# Reading a nanobody interface on Bacillaceae 6-phosphofructokinase

One glutamate stands out at this site. It sits on a helix of the target, carries a negative charge, and in the starting model is held by three neighboring residues of the binder. The target is 6-phosphofructokinase from Bacillaceae, a glycolytic enzyme, and the sequence used may be only one of its domains. The binder is a nanobody, a single antibody domain that makes most of its contacts through three loops, CDR1, CDR2 and CDR3. All structures and binding effects described here were computed from models; none has been tested by experiment.

Target sequence: MKKIGVLTSGGDSPGMNPAIRAVVRKAIYHNVEVYGIYGGYSGLICGNIKKLELGSVGDIIHRGGTMLHSARCLEFKTQEGQLNGIEQLKTHGIEGLVVIGGDGSYRGAKALTEQGFPCVGVP

Starting nanobody: QVQLVESGGGLVQAGGSLRLSCAASGSTSTFNVMGWYRQAPGKERELVAAITRSGYTAYADSVKGRFTISRDNAKNTVYLQMNSLKPEDTAVYYCNFRAITRSGGRSTKYSYWGKGTPVTVSS

Computed backbone of the complex, before any changes:
Amino acid sequence: MKKIGVLTSGGDSPGMNPAIRAVVRKAIYHNVEVYGIYGGYSGLICGNIKKLELGSVGDIIHRGGTMLHSARCLEFKTQEGQLNGIEQLKTHGIEGLVVIGGDGSYRGAKALTEQGFPCVGVP
Amino acid sequence: QVQLVESGGGLVQAGGSLRLSCAASGSTSTFNVMGWYRQAPGKERELVAAITRSGYTAYADSVKGRFTISRDNAKNTVYLQMNSLKPEDTAVYYCNFRAITRSGGRSTKYSYWGKGTPVTVSS
């Protein structure tokens, strides 16, 4: 696996930015490119995706929220929304997705896995 | 000015087969997702099948194993092979093509619908 995506979904949590930083640093340690998906599953569908570097997560200031942001996405509850998200990942050459968030985020991750796209949830 | 032209509907006996097709004219666009929806009298329109440009598919549970969606990206055409048809498959079938473009940090979503092609499955 050479390229992964990471997104945050759900309400703000004090653990979200540390989790993003951990994912990015671990990916780079393993020579894996990591792409931030901005605006949760809504941003995924819209292709709001940018490559992250170590410098992207060097600022560990807890100023609230998540650096990737999040937005509720009712469209992602549908199969066609999930397919749109997968197509965006494939268009960017992303081979796996890390989802940071609560129970709603895990449902999205499970849905992607059921559609055949490798996806893991992180609390 | 994208127009979707459906064909292949009609009357068929239960257990029979039909092949629907839908082609986009007047567009050179790349469509992220192509799909088929159906609406029976007194019911809401429902997804039947969808396929992404890269080949990921989704099917309604009621048609899984009987229907196969495919697409020809060069012709901007989607197909639905419907086998083992049942009276419950009677509906008007609509094709839907979706595109998402991103420019200058903004995403624009396009959704195009065909006029529908009636399918009647007699017992």
């Amino acid at each position: 696996m050479k390229k992964i995506g990471v997104l945050t979904s759900g309400g703000d949590s004090p653990g979200m930015n540390p989790a993003i930083r951990a994912v990015v640093r671990k990916a780079i340690y393993h020579n894996v490119e990591v792409y931030g998906i901005y605006g949760g599953y809504s941003g995924l569908i819209c292709g709001n995706i940018k490559k992250l570097e170590l410098g992207s997560v060097g600022d560990i200031i807890h100023r609230g929220g998540t650096m990737l942001h999040s937005a509720r996405c009712l469209e992602f509850k549908t199969q066609e929304g999930q397919l749109n998200g997968i197509e965006q990942l494939k268009t960017h050459g992303i081979e796996g997705l890390v989802v940071i968030g609560g129970d709603g985020s895990y449902r999205g991750a499970k849905a992607l896995t059921e559609q055949g796209f490798p996806c893991v949830g992180v609390p | 000015q994208v127009q979707l032209v459906e064909s292949g509907g009609g009357l068929v006996q239960a257990g029979g087969s039909l092949r629907l097709s839908c082609a986009a004219s007047g567009s050179t666009s790349t469509f992220n997702v192509m799909g088929w929806y159906r609406q029976a009298p007194g019911k809401e329109r429902e997804l039947v099948a969808a396929i992404t440009r890269s080949g990921y598919t989704a099917y309604a549970d009621s048609v899984k194993g009987r229907f196969t969606i495919s697409r020809d990206n060069a012709k901007n055409t989607v197909y639905l092979q419907m086998n083992s048809l049942k009276p419950e498959d009677t509906a008007v079938y609509y094709c839907n093509f979706r595109a998402i473009t991103r420019s200058g940090g903004r995403s624009t979503k396009y959704s195009y619908w065909g006029k529908g092609t009636p399918v009647t499955v007699s017992s």

Residues are numbered sequentially along each chain, not by an antibody numbering scheme.

The glutamate is the target's Glu87. In the starting model, the binder's Thr52 and Ser54 hydrogen-bonded to it and Arg53 formed a salt bridge with it, all from CDR2. Nearby, the binder's Val33 (CDR1) and Ala58 (CDR2) lay against the target's Leu83, a greasy spot on the same helix. CDR3 reached a different patch: Ile100 touched the target's Ile45 and Asn84, Arg102 met Gly47 and Asn48, Ser107 bonded to Cys46, and Lys109 paired with Glu75.

## CDR3 at Glu75 and Cys46

The first variant, K109M, changed a CDR3 residue of the starting design. It was far inferior by the score, so the starting design remained the best design so far. Lys109 had formed a salt bridge with the target's Glu75. With methionine, the modeling gave no reliable placement of the binder, so no new contacts can be read. A likely reason is charge: methionine is flexible and of similar length, but it has no positive charge to offer a glutamate.

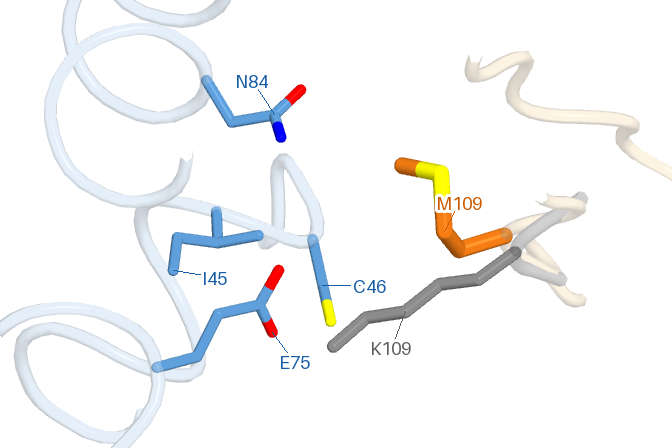
Close-up of K109M laid onto the earlier design's pose, with the old side chain in gray, the new one in orange, and the target's Ile45, Cys46, Glu75 and Asn84 in blue. These views use one predicted model apiece and draw its polar contacts as dashes; the text goes by what most predictions agree on, which may be fewer bonds.

S107T was also made in CDR3, and it was superior by the score, a plain improvement that made it the best design so far. Ser107 had used its side chain to hydrogen-bond to the backbone of the target's Cys46 while resting against that residue. Threonine kept both contacts. Elsewhere, the binder's Asn32 now touched Glu87, and its Tyr56 reached Gln115 and Gly116, while Ile100 lost its contact with Ile45. Threonine retains serine's hydroxyl and adds a methyl group, which may have filled a little more space beside Cys46.

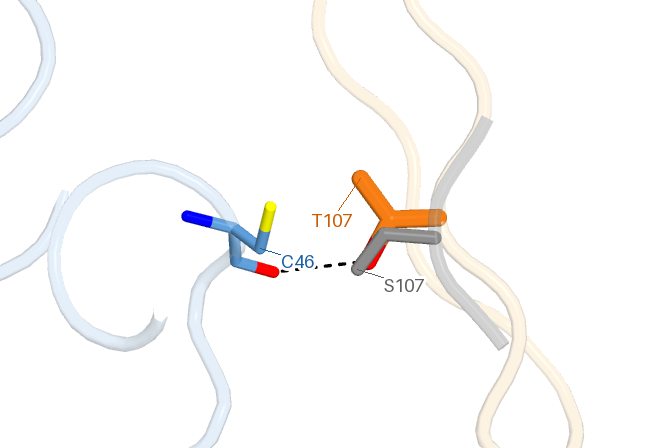
Close-up of S107T, showing the old and new side chains beside the target's Cys46.

Position 109 was then revisited with K109P, now in the design carrying Thr107. This swap was predicted to be strongly deleterious, and the Thr107 design was kept. The salt bridge between Lys109 and Glu75 disappeared, and the binder settled in a different pose, with Pro109 against the target's Glu87 instead. Like methionine, proline is uncharged and cannot replace lysine's pairing with Glu75, which plausibly contributed to the loss.

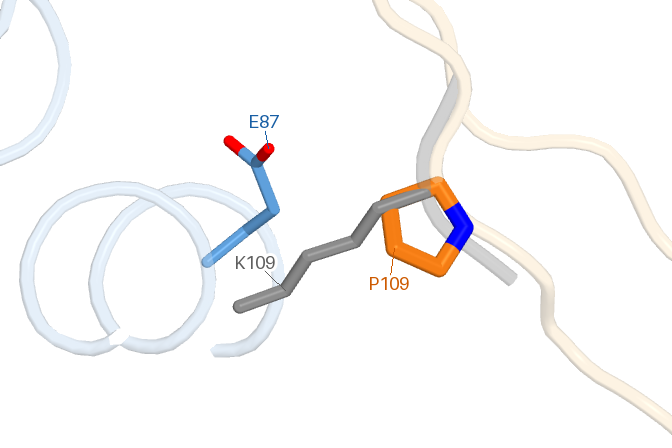
Close-up of K109P, with the old binder laid onto the new pose and the target's Glu87 drawn.

## CDR2 along the target's helix

T52H placed a larger, aromatic ring in CDR2. The variant was far inferior by the score and was not carried forward. Thr52 had rested against the target's Leu83 and Glu87 and hydrogen-bonded to Glu87. No trustworthy pose emerged for the histidine version, so the fate of those contacts is unknown. Histidine can form hydrogen bonds too, so its greater bulk is the more likely difficulty.

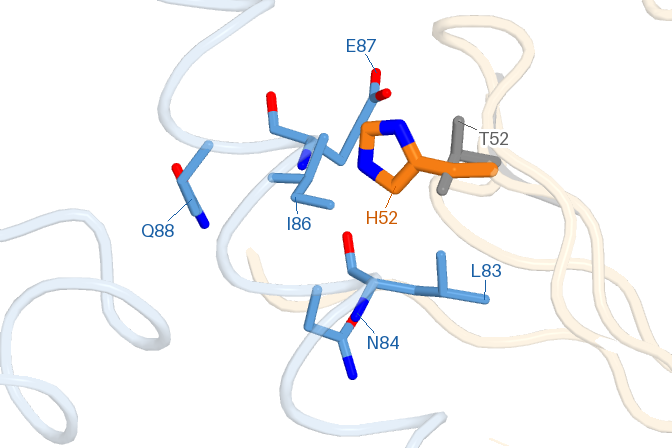
Close-up of T52H laid onto the earlier design's pose, with the target's Leu83, Asn84, Ile86, Glu87 and Gln88.

Two positions along, S54N was predicted to be strongly deleterious, leaving the best design so far unchanged. Ser54 had bonded to Glu87 through both its backbone and its side chain, and it also lay against the target's Lys90. The model of the asparagine version was too uncertain to show what replaced this arrangement. Asparagine is polar, so lost polarity is not an obvious explanation; its larger side chain may simply have been harder to accommodate.

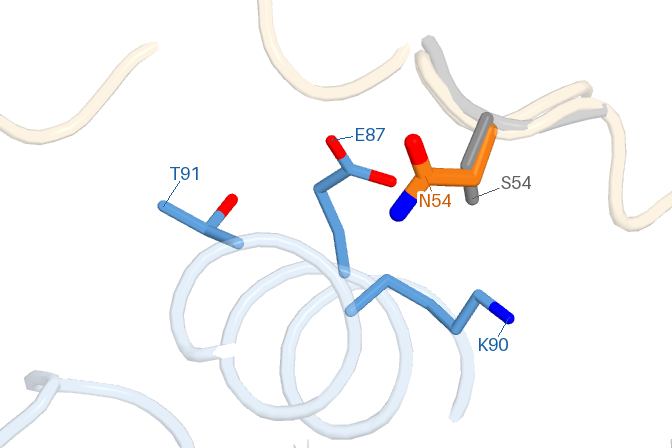
Close-up of S54N laid onto the earlier design's pose, with the target's Glu87, Lys90 and Thr91.

A58Y exchanged one of the smallest side chains for one of the largest. The result was far inferior by the score, and Ala58 stayed. The alanine had nestled against the target's Gln79 and Leu83. Once tyrosine was introduced, the predicted placement could no longer be relied on. Size offers the simplest inference: a snug contact made by alanine may leave no space for an aromatic ring.

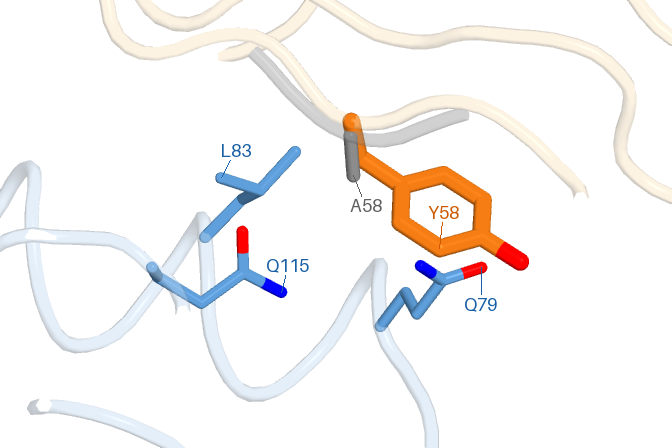
Close-up of A58Y laid onto the earlier design's pose, with the target's Gln79, Leu83 and Gln115.

## Around Leu83, Lys90 and the Gly47–Asn48 loop

In CDR1, V33T was predicted to be strongly deleterious and was set aside. Val33 had lain against the target's Leu83 and Asn84. The threonine version yielded no dependable pose. Valine and threonine are close in size, so the telling difference is probably polarity: threonine brings a hydroxyl to a spot where valine had offered only a greasy surface to Leu83.

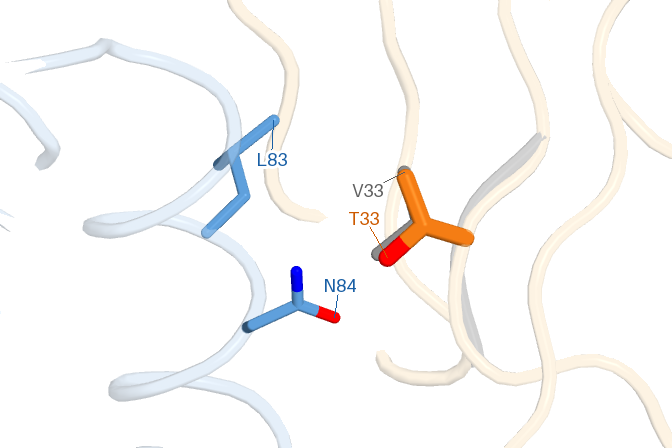
Close-up of V33T laid onto the earlier design's pose, with the target's Leu83 and Asn84.

R102L returned to CDR3, where the binder faces a loop of the target. It was far inferior by the score, and Arg102 was retained. The arginine had packed along Gly47 and Asn48 and hydrogen-bonded to Asn48. With leucine, the model left the binder's position in doubt. Leucine can fill space, but its side chain can neither form that hydrogen bond nor carry arginine's charge.

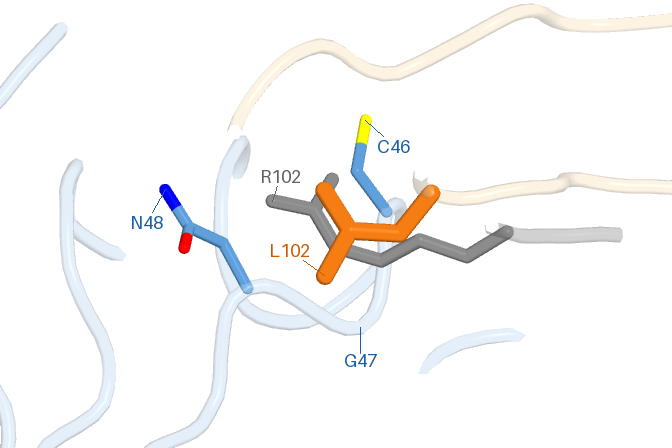
Close-up of R102L, showing the old and new side chains near the target's Cys46, Gly47 and Asn48.

Back in CDR2, S54K was inferior by the score, a plain loss rather than a drastic one, and Ser54 was kept. The bonds from Ser54 to Glu87 and its contact with Lys90 gave way to a different pose, in which Lys54 lay against the target's Glu75. A lysine might seem a natural partner for Glu87, yet it is much larger than serine. As with asparagine at this position, bulk may have disturbed the original fit.

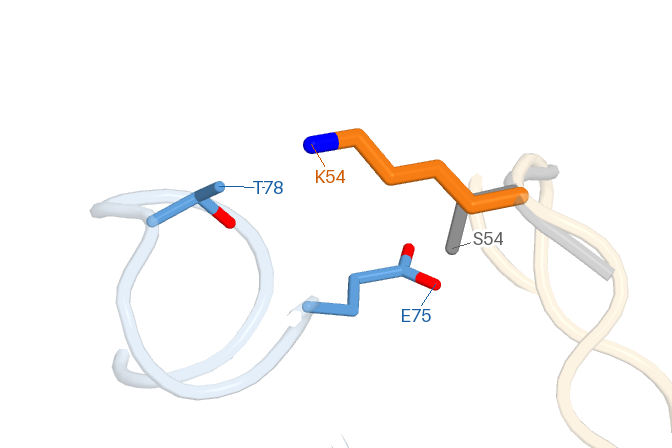
Close-up of S54K, with the old binder laid onto the new pose and the target's Glu75 and Thr78 drawn.

R102Y tested an aromatic side chain against the same glycine and asparagine. It was predicted to be strongly deleterious, so the best design so far still carried Arg102. The arginine's contacts with Gly47 and Asn48 could not be traced in the variant, because its pose was unreliable. Tyrosine can hydrogen-bond, unlike leucine, but both lack arginine's positive charge and its several hydrogen-bonding groups, a shared shortcoming that may matter here.

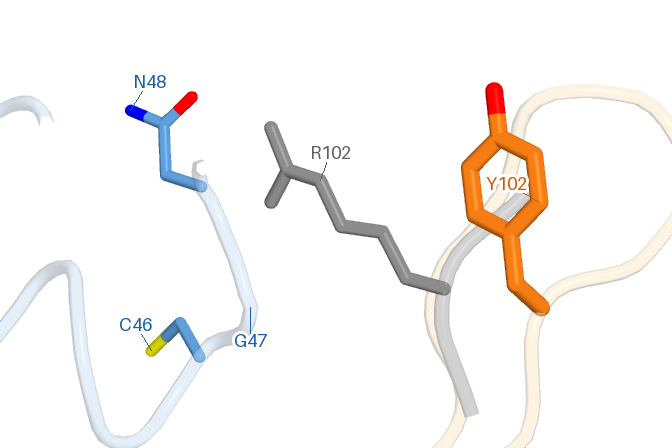
Close-up of R102Y laid onto the earlier design's pose, with the target's Cys46, Gly47 and Asn48.

## CDR1 and CDR2 around Glu87

R53E reversed the charge of a CDR2 residue, and the variant was far inferior by the score; Arg53 remained. In the starting model this arginine had formed a salt bridge with the target's Glu87, although in the Thr107 design it made only slight contact. The glutamate version had no well-defined pose. Even so, placing a negative charge near Glu87 would be expected to cause repulsion, a reasonable explanation for the result.

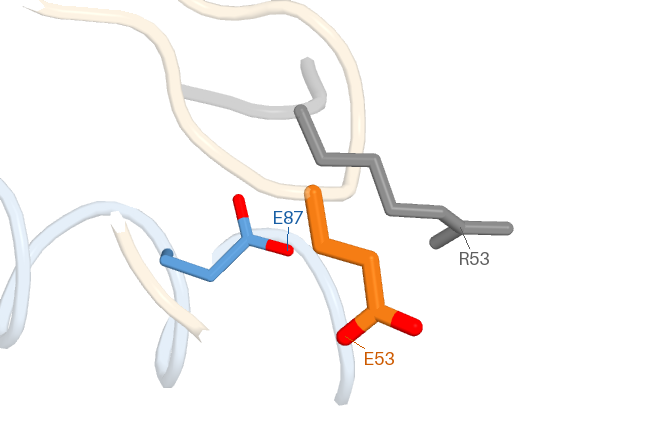
Close-up of R53E, showing the old and new side chains near the target's Glu87.

N32H changed the CDR1 residue that had come into contact with Glu87 in the Thr107 design. It was predicted to be strongly deleterious and was not adopted. Here the contacts offer little help: asparagine had rested against Glu87, and so did histidine. Nothing in that comparison accounts for so large a drop, and the cause is best left open.

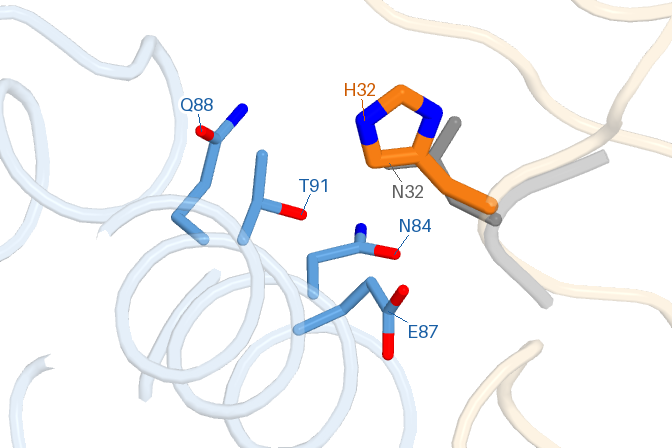
Close-up of N32H, with the target's Asn84, Glu87, Gln88 and Thr91.

T52V kept roughly the size of threonine but removed its hydroxyl. The variant was far inferior by the score, and Thr52 stayed in place. Thr52 had hydrogen-bonded to Glu87 while touching both it and Leu83; valine's model was not dependable enough to show any replacement. Since the two side chains are so similar in shape, the missing hydroxyl, and with it the bond to Glu87, is the likeliest reason.

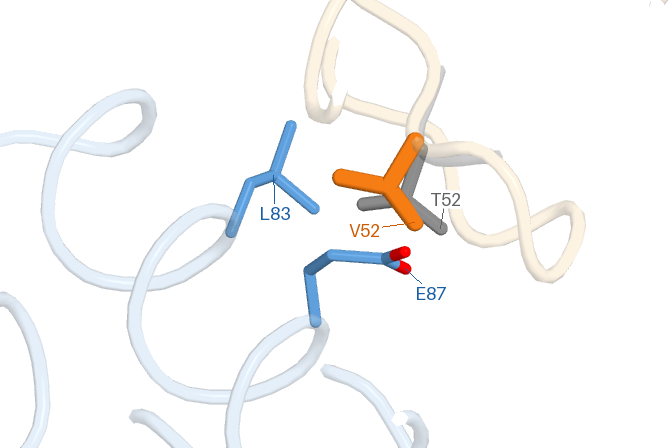
Close-up of T52V, showing the old and new side chains near the target's Leu83 and Glu87.

T52S did the reverse, keeping the hydroxyl and removing a methyl group. It was predicted to be beneficial, a plain gain over the Thr107 design, and became the best design so far. Ser52 held the hydrogen bond to Glu87 but gave up threonine's packing against Glu87 and Leu83. Ala58 also lost its contact with Leu83, while the binder's Arg98 gained a salt bridge with the target's Glu80. The smaller side chain may have let the binder settle slightly differently, making that new pairing possible.

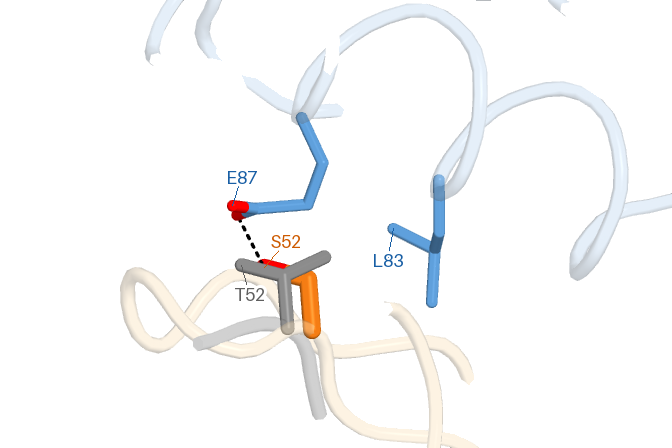
Close-up of T52S, showing the old and new side chains near the target's Leu83 and Glu87.

## CDR3 beside Ile45 and Cys46

I100V, made in the design with Ser52 and Thr107, was predicted to be neutral, and Ile100 was kept. Isoleucine had touched the target's Ile45 and Asn84; valine touched Cys46 instead, and the binder's Asn32 gained a hydrogen bond to Asn84. Both side chains are greasy and differ by a single carbon, so a similar score is unsurprising, and the new contacts may have offset the old.

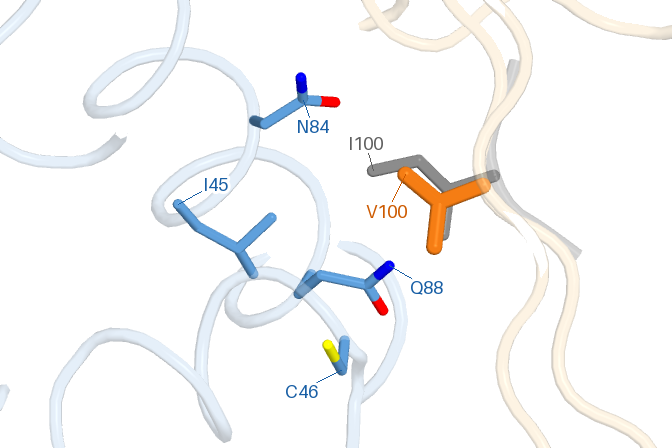
Close-up of I100V, with the target's Ile45, Cys46, Asn84 and Gln88.

The overall best was therefore the design carrying S107T and T52S. It was far superior to the starting nanobody by the score, though its modeled interface deserves only moderate confidence.

Final nanobody: QVQLVESGGGLVQAGGSLRLSCAASGSTSTFNVMGWYRQAPGKERELVAAISRSGYTAYADSVKGRFTISRDNAKNTVYLQMNSLKPEDTAVYYCNFRAITRSGGRTTKYSYWGKGTPVTVSS

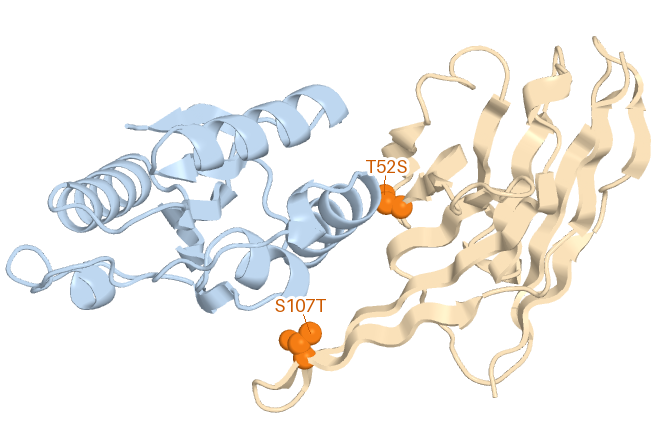
The whole final complex, with the target in pale blue, the binder in pale orange, and the side chains that differ from the start as orange spheres.

## What this target wants from a binder

The predictions favor a binder that meets Glu87 with small, hydroxyl-bearing side chains. At position 52, serine was preferred to threonine, while valine and histidine both fared badly, so a hydroxyl and modest size both appear useful. At position 54, serine outperformed asparagine and lysine, which argues against larger side chains there. Arginine at 53 suits the negative charge nearby, and glutamate should be avoided; other replacements were not tried.

Around Leu83, the predictions favor valine at 33 over polar threonine, and alanine at 58 over bulky tyrosine. Asparagine at 32 is better left alone than changed to histidine, though the contacts do not say why.

In CDR3, lysine at 109 appears important opposite Glu75, since uncharged methionine and proline both did poorly. Arginine at 102 suits the Gly47–Asn48 loop better than leucine or tyrosine. Threonine at 107 keeps serine's bond to the backbone of Cys46 and was preferred. Position 100 accepts either isoleucine or valine, so a greasy side chain of about that size seems sufficient. The pairing of Arg98 with Glu80 is promising, but position 98 itself was never varied.